Student: The target here is a DUF4007 domain-containing protein from Pseudomonadota, possibly just one domain of it, and the binder is a nanobody. I have both sequences, numbered sequentially along each chain.
Target: MTELRQALLTQLGFRFGINGPHAARTMMLDDLRVLMTNTQPQATRADYIAAVLDSNVLGKPTRKSRELALRHMATLYALEPLNPIFRALRRLWSLNEAAQPMLALSVALARDPLLRSTQAFVLAQPEGTPMPRNNLENFLNTSYPERFSPASLKSFAQNVAGTWTAAGLLQGRVRKFRSLPQIHPESIAMLLFLSFLEGRTGQRLFSSEWLSLFSVSQDELESLTSTASHRGLLVFMNAGGVKELRFPSYLRPEEEQIRQEVSHVV
Starting binder: DVQLQESGGGLVQAGGSLRLSCAASGSTSSILVMGWWRQAPGKEREFVARIFSTGDIALADSVKGRFTISIDSAENTLALQMNRLKPEDTAVYYCFAFKMDTYWGQGTQVTVSS

Predicted complex (target, then binder):
């Protein structure tokens, strides 16, 4: 990926680099649920800061722990209405509680390069496969050398296992096994939107790496996309095999210009 | 389940080129990543290059611009093209493949004389 492409995607709300929030914590799904419940859909960055630091909606025992939680969640989810990925998260969040784990995972993958580095390993494993932490550690050490110290690798593997479990791609408490996540129209809308931000259009939206998080056929993906369209989450038209997807009101005009520029950069 | 056989090692003068190959056999479906590590005498193994089944490539900084990694998916054969070789490239080169665990070849010696 070129530096220009990364810069454009960063302006659309993606994060890149060698570090990420999962070095320290999971995606903190329960805390995100509490924060979203205790803020309005139109909340500003200042409102999220006040909710966590002043109102202590997350119930942390010290101001230091409130500050650390805020920093982690702001890095991971942005907590910023100027970020189009976070706006999409707020847009879809309250529509279906069952979709929230995958919505949170989708944003976490878009914004945490450390979590992103584990996706290929998890998705390659068939349903029911035992997923011991040592195998993840070996994968990371062999495939991403010098990325992790020995101590940080163990802590990171624990955090990512927790995140993938919360999203439903792993199952189990101590011993983890590969599982298949629940599929919802809201999750499909978010994944298609992320594929759209990366410059894909038409049929190519369905073949993106984002949709590989679900183990379903092309026909099932299109059926779920039609359901999402009927619910007003996006506009999907299929005329004689020509597919069009639009995301009305998801992007501001200046953001749409950046998205169009992404489609012209390799 | 996966057996790896390296070939193409040998002795070469500084500035020369070698091409290493690694043939994968056995249960080779669903191999996620293949690549190379090397070990010089008295040193720990170090990463050289790897390629994911998706085509994503990484090389160590010390070999960028000189080495190229590729895979022939029809033959399940991994290749490492090594150009402008230096004496510090002298090592045993190990092929690896990752499926559910890591599989290693026995290694091939590369010796670069000045």
């Amino acid at each position: 990926m070129t530096e220009l492409r990364q810069a454009l995607l960063t302006q659309l709300g993606f994060r890149f680099g060698i570090n990420g929030p999962h070095a320290a914590r999971t995606m903190m799904l329960d805390d995100l649920r509490v924060l979203m419940t205790n803020t309005q859909p139109q909340a500003t960055r200042a409102d999220y800061i006040a909710a966590v630091l002043d109102s202590n909606v997350l119930g942390k025992p010290t101001r230091k722990s409130r500050e650390l939680a805020l920093r982690h969640m702001a890095t991971l989810y942005a907590l910023e209405p100027l970020n189009p990925i976070f706006r999409a998260l707020r847009r879809l969040w309250s529509l279906n509680e069952a979709a929230q784990p995958m919505l949170a995972l989708s944003v976490a993958l878009a914004r945490d390069p450390l979590l992103r580095s584990t996706q290929a390993f998890v998705l390659a494993q068939p349903e029911g496969t035992p997923m011991p932490r040592n195998n993840l550690e070996n994968f990371l050490n062999t495939s991403y050398p010098e990325r992790f110290s020995p101590a940080s690798l163990k802590s990171f593997a624990q955090n990512v296992a927790g995140t993938w479990t919360a999203a439903g791609l792993l199952q189990g408490r101590v011993r983890k096994f590969r599982s298949l996540p629940q599929i919802h129209p809201e999750s499909i809308a978010m994944l298609l939107f992320l594929s759209f931000l990366e410059g894909r259009t038409g049929q190519r939206l369905f073949s993106s790496e984002w949709l590989s998080l679900f183990s379903v056929s092309q026909d099932e993906l299109e059926s779920l996309t039609s359901t999402a369209s009927h619910r007003g989450l996006l506009v999907f038209m299929n005329a004689g095999g020509v597919k069009e997807l639009r995301f009305p009101s998801y992007l501001r005009p200046e953001e749409e210009q950046i998205r169009q520029e992404v489609s012209h950069v390799v | 389940d996966v057996q790896l056989q390296e070939s193409g090692g040998g002795l070469v003068q500084a500035g020369g080129s070698l091409r290493l190959s690694c043939a994968a056999s056995g249960s080779t479906s669903s191999i996620l990543v293949m690549g190379w590590w090397r070990q010089a005498p008295g040193k720990e193994r170090e990463f050289v290059a790897r390629i994911f089944s998706t085509g994503d490539i990484a090389l160590a900084d010390s070999v960028k611009g000189r080495f190229t990694i590729s895979i022939d998916s029809a033959e399940n054969t991994l290749a490492l093209q090594m150009n402008r070789l230096k004496p510090e490239d002298t090592a045993v080169y190990y092929c690896f493949a990752f499926k559910m665990d890591t599989y290693w070849g026995q290694g091939t010696q590369v010796t670069v004389s000045s």
What is the target, and where does the nanobody sit on it?

Tutor: DUF marks a domain of unknown function, so the surface itself has to guide us. The site is mostly helical: Arg116, Ser117, Ala120, Phe121 and Ala124, then Asn135, Asn138, Phe139, Thr142 and Ser143, with loop residues Gln125, Tyr144, Pro145 and Glu146 alongside. It mixes greasy patches with polar groups. On the starting binder, Leu32, Phe52 and Phe98 lean on Phe139, Trp37 and Phe47 rest on Pro145, and the Arg50 side chain hydrogen-bonds to the backbone of Ser143.

Student: How far can I trust what follows?

Tutor: Every structure and every outcome here is computed; no experiment stands behind any of them.

Student: First candidate, p.Leu32Asp/p.Phe52Tyr. Give me a call: keep, cut, or indifferent?

Tutor: Cut; predicted binding worsens by a large margin. In the starting binder, Leu32 touches the target's Ala120, Ala124 and Phe139, while Phe52 covers Ala120, Phe139, Ser143 and Tyr144. The model finds no dependable placement for the variant, so its new contacts can't be read. Asp32 would put a charge against a greasy patch, a plausible cause, but the pair was not separated. The starting design stays.

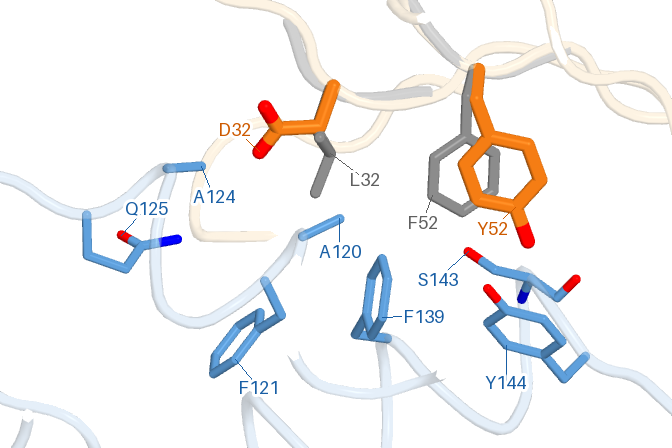
Close-up of p.Leu32Asp/p.Phe52Tyr laid onto the earlier pose, with the old side chains gray, the new ones orange and target residues such as Ala120, Phe139 and Ser143 blue. Throughout, dashed lines are the polar contacts of just the one model drawn; the text follows the consensus of the predictions, so the two can differ.

Student: Sorry for my English, but I want to ask: after p.Phe52Leu/p.Met100Leu, is the predicted binding to the target going down?

Tutor: No, it goes up instead, and by a lot in the predictions. Leu52 keeps only Ser143 of the old Phe52 contacts. Leu100 trades Met100's packing on Thr129 and its backbone hydrogen bond to Asn135 for packing on Phe121 and Gln125. Elsewhere, binder Val33 now reaches Phe139 and Thr142, and Phe98 gains Thr142, though Trp37 lets go of Thr142 and Pro145. Perhaps the smaller Leu52 lets the binder settle differently, but neither replacement can be credited alone. Both carry forward.

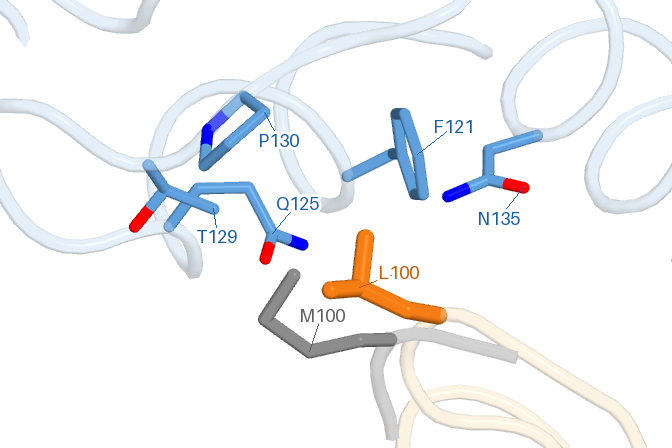
Close-up of p.Met100Leu, with target residues Phe121, Gln125, Thr129 and Asn135 drawn.

Student: Would p.Leu52Ile/p.Asp101Ile be considered an affinity-maturing change?

Tutor: No, it is predicted to erode affinity badly. Ile52 only grazes Ser143, where Leu52 packed on it. Asp101 had a marginal touch on Asn138, and Ile101 has no steady contact at all. Leu100 also loses Gln125. These losses point the right way but look too small to explain so large a drop, and the pair hides which replacement matters. The best design so far keeps Leu52 and Asp101.

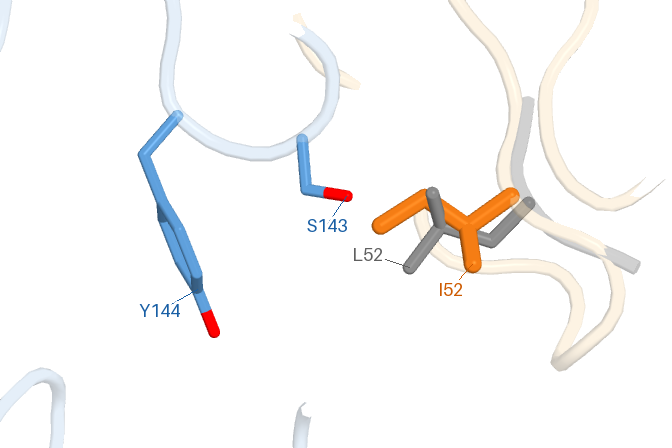
Close-up of p.Leu52Ile, with target residues Ser143 and Tyr144 drawn.

Student: My supervisor asked me to check p.Phe98His, so I would be grateful for your help: is this version a better binder than the best design so far?

Tutor: No, it's predicted to be a poorer binder. Phe98 packs on the target's Phe121, Asn138, Phe139 and Thr142. His98 keeps Asn138 and Phe139 and adds a side-chain hydrogen bond to the Phe139 backbone, but loses the other two. Leu100 and Asp101 each gain a hydrogen bond to Asn135, while Val33 loses Thr142. The likely reason is that a smaller, more polar ring suits this greasy spot less well, and the new hydrogen bonds don't make up for it. Phe98 stays.

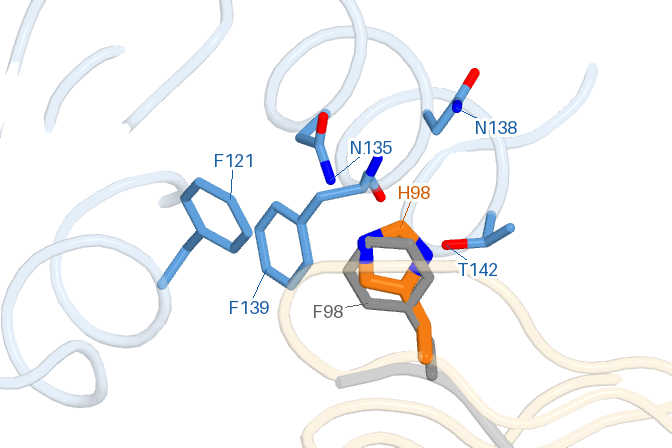
Close-up of p.Phe98His, with target residues Phe121, Asn138, Phe139 and Thr142 drawn.

Student: Were the binder to carry p.Val33Ile/p.Ala58Leu, how would it fare against the target relative to the best design so far?

Tutor: Likely better, according to the model. Ile33 keeps Val33's packing on Phe139 and Thr142 and extends it to Ser143. Leu58 lightly touches Ser143 and Pro145, where Ala58 had no steady contact, and Trp37 packs on Pro145 again. Extra greasy surface at both positions probably helps, though the two were not tried apart. Both carry forward.

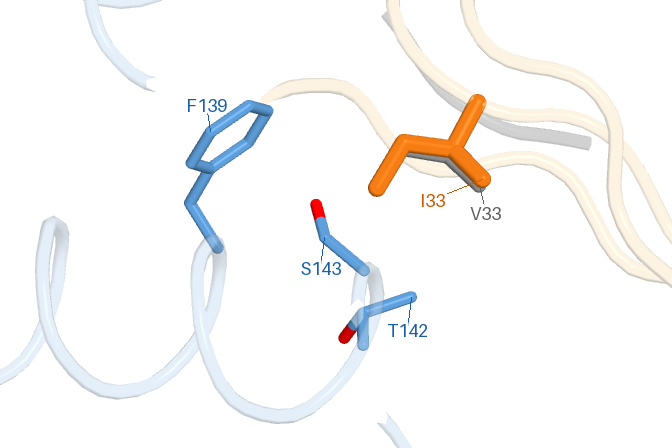
Close-up of p.Val33Ile, with target residues Phe139, Thr142 and Ser143 drawn.

Student: Next, p.Leu58Tyr/p.Lys99Arg. Keep, cut, or indifferent?

Tutor: Cut; binding is predicted to worsen. Yet Tyr58 makes more contact than Leu58 did, packing on the target's Ile18, Tyr144 and Pro145, and Arg99 grazes Phe121 just as Lys99 does. The contacts don't explain this result, and it is a useful warning: more touching is not automatically better. Leu58 and Lys99 remain.

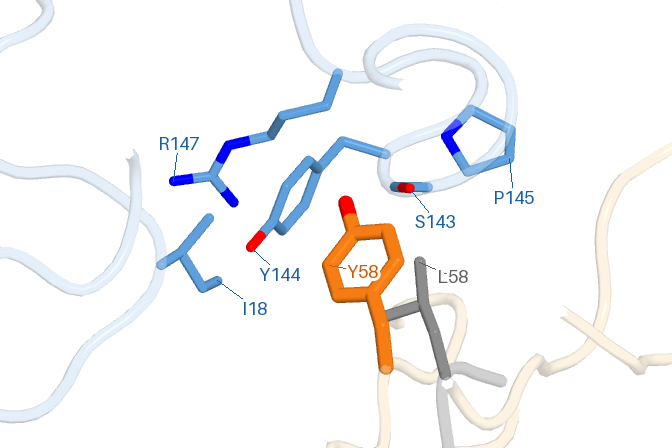
Close-up of p.Leu58Tyr, with target residues Ile18, Ser143, Tyr144 and Pro145 drawn.

Student: With p.Leu32Thr/p.Ile33Arg, is the predicted binding going down?

Tutor: Yes, it goes down sharply in the predictions. Leu32 was packing on Ala120, Phe121, Ala124 and Phe139, and Ile33 on Phe139, Thr142 and Ser143. The variant is modelled in a different pose: Arg33 forms a salt bridge with the target's Glu261 and a hydrogen bond to Gln11, while Thr32 merely brushes Gln11. Arginine's charge probably has no good home in the original greasy spot, though Thr32 may contribute. The best design so far is unchanged.

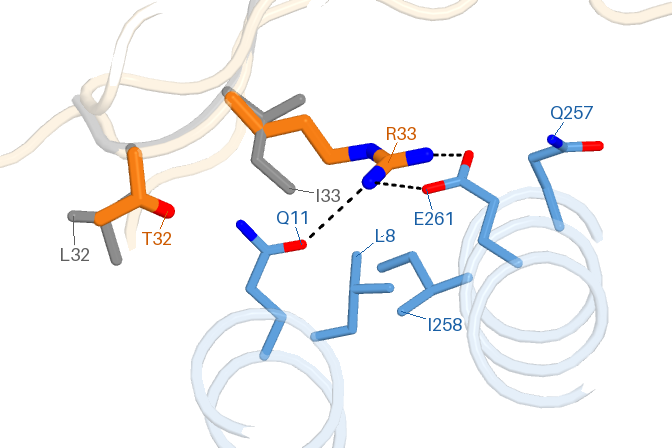
Close-up of p.Leu32Thr/p.Ile33Arg, with the old binder laid onto the new pose and target residues Gln11, Ile258 and Glu261 drawn.

Student: Would p.Arg50Leu/p.Phe98Ser count as affinity-maturing?

Tutor: No, it is predicted to erode affinity severely. Arg50's side chain hydrogen-bonds to the Ser143 backbone, and Phe98 packs on Phe121, Asn138, Phe139 and Thr142. Leucine cannot make that hydrogen bond, and serine is far too small to replace the ring. Either loss could be to blame, and the variant's placement is too uncertain to show its contacts. Neither replacement is kept.

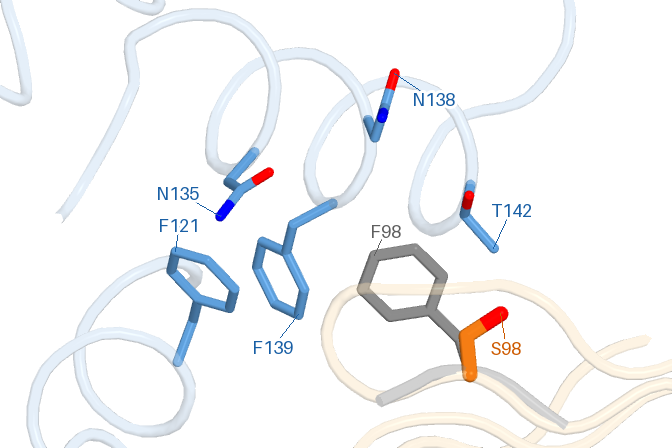
Close-up of p.Phe98Ser laid onto the earlier pose, with target residues Phe121, Asn138, Phe139 and Thr142 drawn.

Student: And p.Arg50Ser/p.Lys99Arg: is it a better binder than the best design so far?

Tutor: No, it's a much poorer binder by prediction, again without a trustworthy pose. Ser50 is probably too short to replace Arg50's hydrogen bond to the Ser143 backbone. Lys99 only grazed Phe121, so position 50 is the likelier culprit, but this pair alone can't prove it. Arg50 and Lys99 stay.

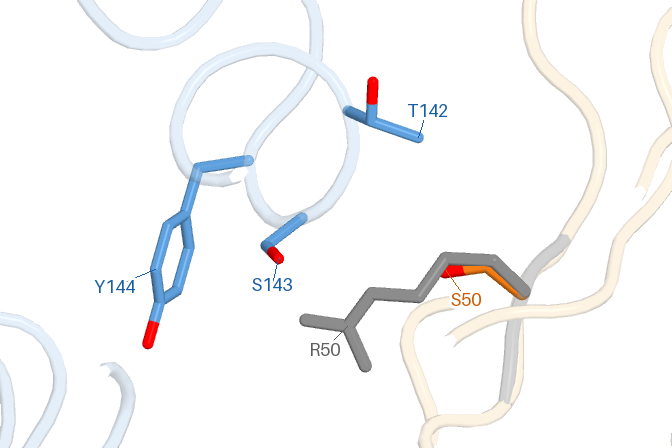
Close-up of p.Arg50Ser laid onto the earlier pose, with target residues Thr142, Ser143 and Tyr144 drawn.

Student: Were the binder to carry p.Ile33Gln alone, how would it fare?

Tutor: Likely far worse than the best design so far, the model says. Gln33 still packs on Phe139 and Thr142, and it swaps packing on Ser143 for a hydrogen bond to it; Leu58 even packs more firmly on Pro145. With so much contact retained, the probable problem is the polar side chain itself, sitting where a greasy one is favored. Because this is a single replacement, the drop belongs to position 33. Ile33 stays.

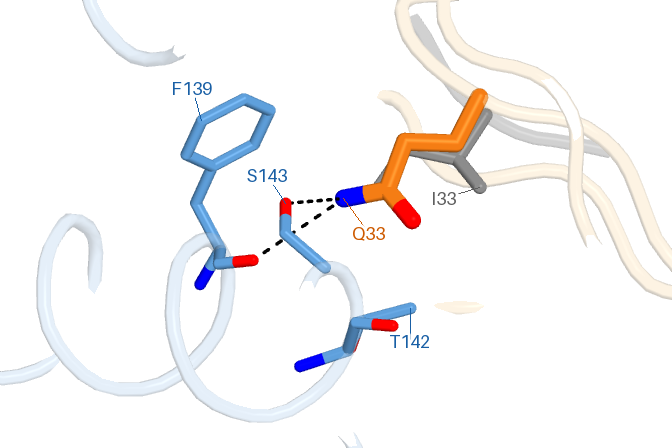
Close-up of p.Ile33Gln, with target residues Phe139, Thr142 and Ser143 drawn.

Student: Give me a call on p.Leu52Asn/p.Leu100Phe: keep, cut, or indifferent?

Tutor: Indifferent; predicted binding is about flat. Asn52 loses Leu52's packing on Ser143, and Phe100 holds Gln125 but drops Phe121. Trp37 gains Glu146, which may offset some of that. The two replacements could also be cancelling each other out. With no gain, the best design so far stands.

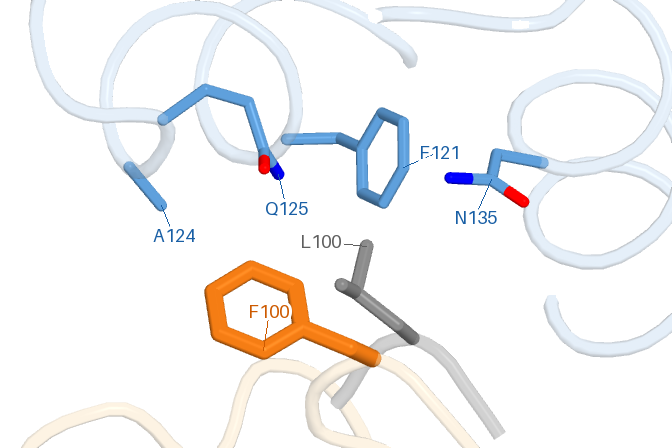
Close-up of p.Leu100Phe, with target residues Phe121, Ala124, Gln125 and Asn135 drawn.

Student: After p.Phe98Arg, does the predicted binding go down?

Tutor: Yes, it goes down a long way in the predictions. Arg98 still packs on Asn138, Phe139 and Thr142, losing only Phe121 from Phe98's set. As the contacts are mostly intact, the likely cost is placing a charge where an aromatic ring sat. Phe98 stays.

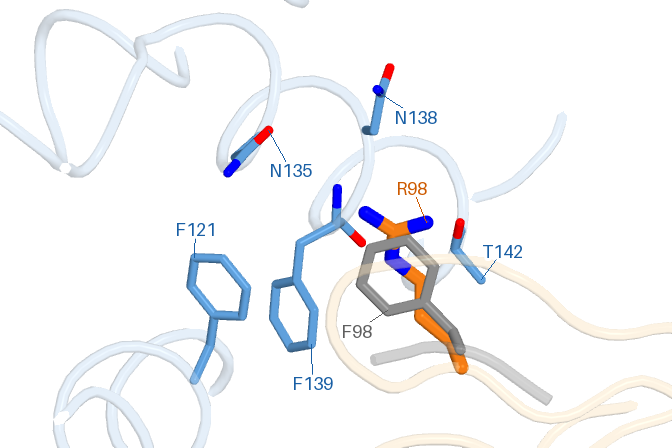
Close-up of p.Phe98Arg, with target residues Phe121, Asn138, Phe139 and Thr142 drawn.

Student: Would p.Arg50Gln, on its own, mature affinity?

Tutor: No, it is expected to erode affinity heavily. Glutamine is polar too, but shorter and uncharged, and it seems unable to stand in for Arg50, whose side chain bonds to the Ser143 backbone. The model gives no reliable pose, so the new contacts stay unknown. Still, this single replacement ties a large loss to position 50. Arg50 stays.

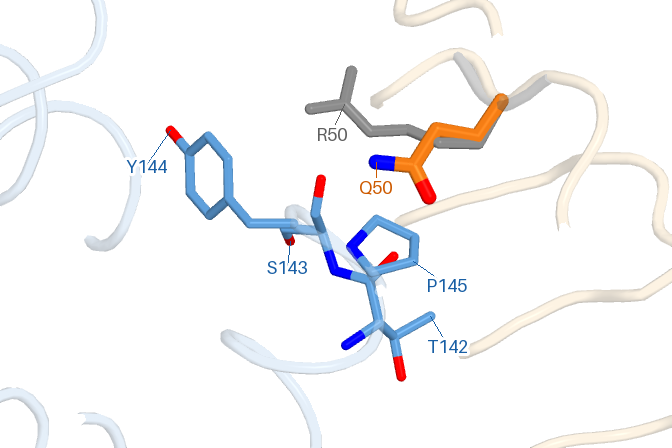
Close-up of p.Arg50Gln laid onto the earlier pose, with target residues Thr142, Ser143 and Pro145 drawn.

Student: Is the p.Ile33Thr/p.Leu100Thr version better than the best design so far?

Tutor: No, it's predicted to be a much poorer binder. Thr33 makes a hydrogen bond to Ser143 but gives up packing on Phe139 and Thr142. Thr100 only skims Gln125 and Asn135, where Leu100 packed on Phe121 and Gln125. Two greasy side chains have shrunk and turned more polar, which probably hurts, in shares we can't assign. Both originals remain.

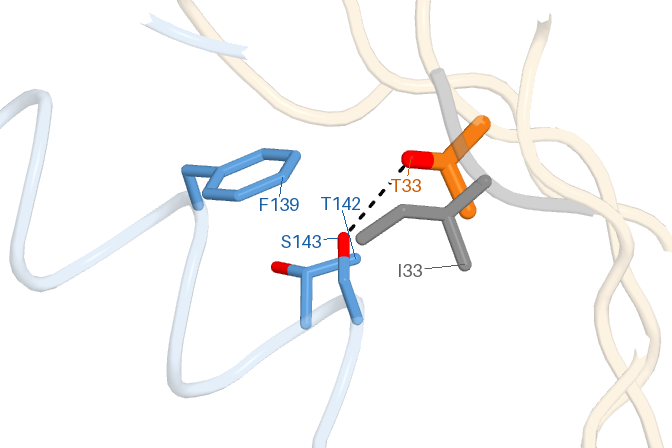
Close-up of p.Ile33Thr, with target residues Phe139, Thr142 and Ser143 drawn.

Student: How would p.Ile33Lys/p.Leu58Pro fare?

Tutor: Likely far worse than the best design so far, in the model's view, and with no pose firm enough to interpret. Lys33 would bring a charge to the spot where Ile33 packs on Phe139, Thr142 and Ser143, which is the likelier trouble. Leu58 had only light contact with Ser143 and Pro145, though Pro58 may add to the harm. Neither is kept.

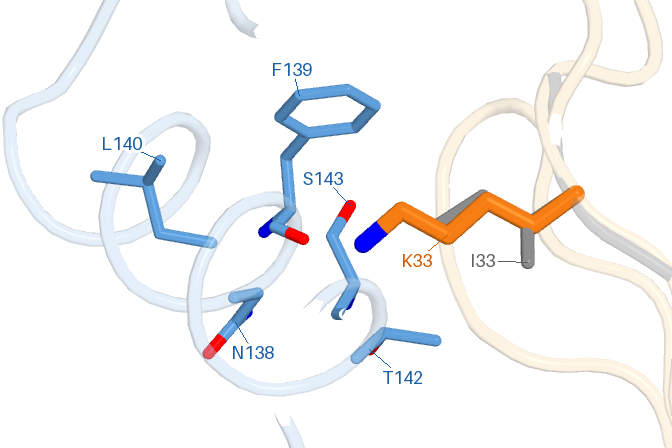
Close-up of p.Ile33Lys laid onto the earlier pose, with target residues Phe139, Thr142 and Ser143 drawn.

Student: What about p.Thr54Asn: keep, cut, or indifferent?

Tutor: Keep; predicted binding improves. Thr54 barely met Ala120, and Asn54 just as lightly meets Arg116 and Ser117, a more polar neighborhood that may suit it. Meanwhile Leu52 gains packing on Ser117 and Trp37 on Glu146. Those shifts fit the gain without proving its cause. Asn54 carries forward.

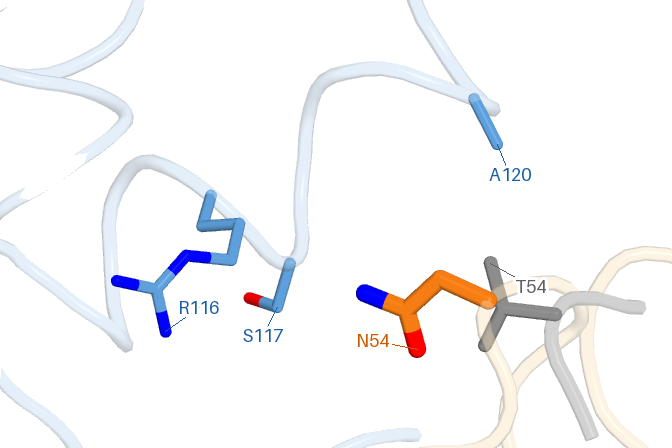
Close-up of p.Thr54Asn, with target residues Arg116, Ser117 and Ala120 drawn.

Student: So which design ends up on top?

Tutor: This last one, predicted to be far better than the start. It carries Ile33, Leu52, Asn54, Leu58 and Leu100.
Final binder: DVQLQESGGGLVQAGGSLRLSCAASGSTSSILIMGWWRQAPGKEREFVARILSNGDILLADSVKGRFTISIDSAENTLALQMNRLKPEDTAVYYCFAFKLDTYWGQGTQVTVSS

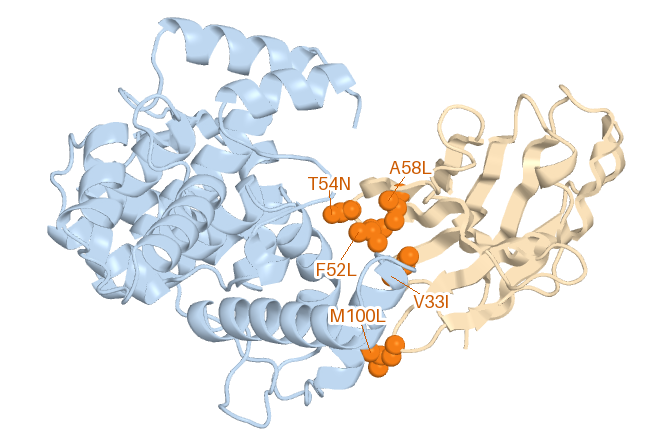
The whole final complex, with the target pale blue, the binder pale orange and the side chains that differ from the start shown as orange spheres.

Student: What does this target want from a binder, then?

Tutor: The predictions favor a greasy core with one well-placed polar anchor. Position 33 wants a greasy side chain, and isoleucine served best: glutamine alone cost a great deal, and threonine, arginine and lysine all fell in pairs. Position 98 wants phenylalanine against Phe139 and its neighbors; histidine alone was worse, arginine alone far worse, and serine failed in a pair. Position 50 wants arginine for the Ser143 backbone, since glutamine alone failed badly and leucine and serine fell in pairs.

Other lessons are softer. Leucine at 32 looks right, but aspartate and threonine were only tried alongside other replacements. Leucine at 52 and 100 arrived together in a large gain, yet Asn52 with Phe100 came out level, so those positions may be more forgiving. Leucine at 58 came in with Ile33, so its own share is unknown. Asparagine at 54 helped by itself. Above all, avoid charged or polar side chains at 33 and 98, avoid giving up Arg50, and don't assume that an added contact or hydrogen bond means better predicted binding.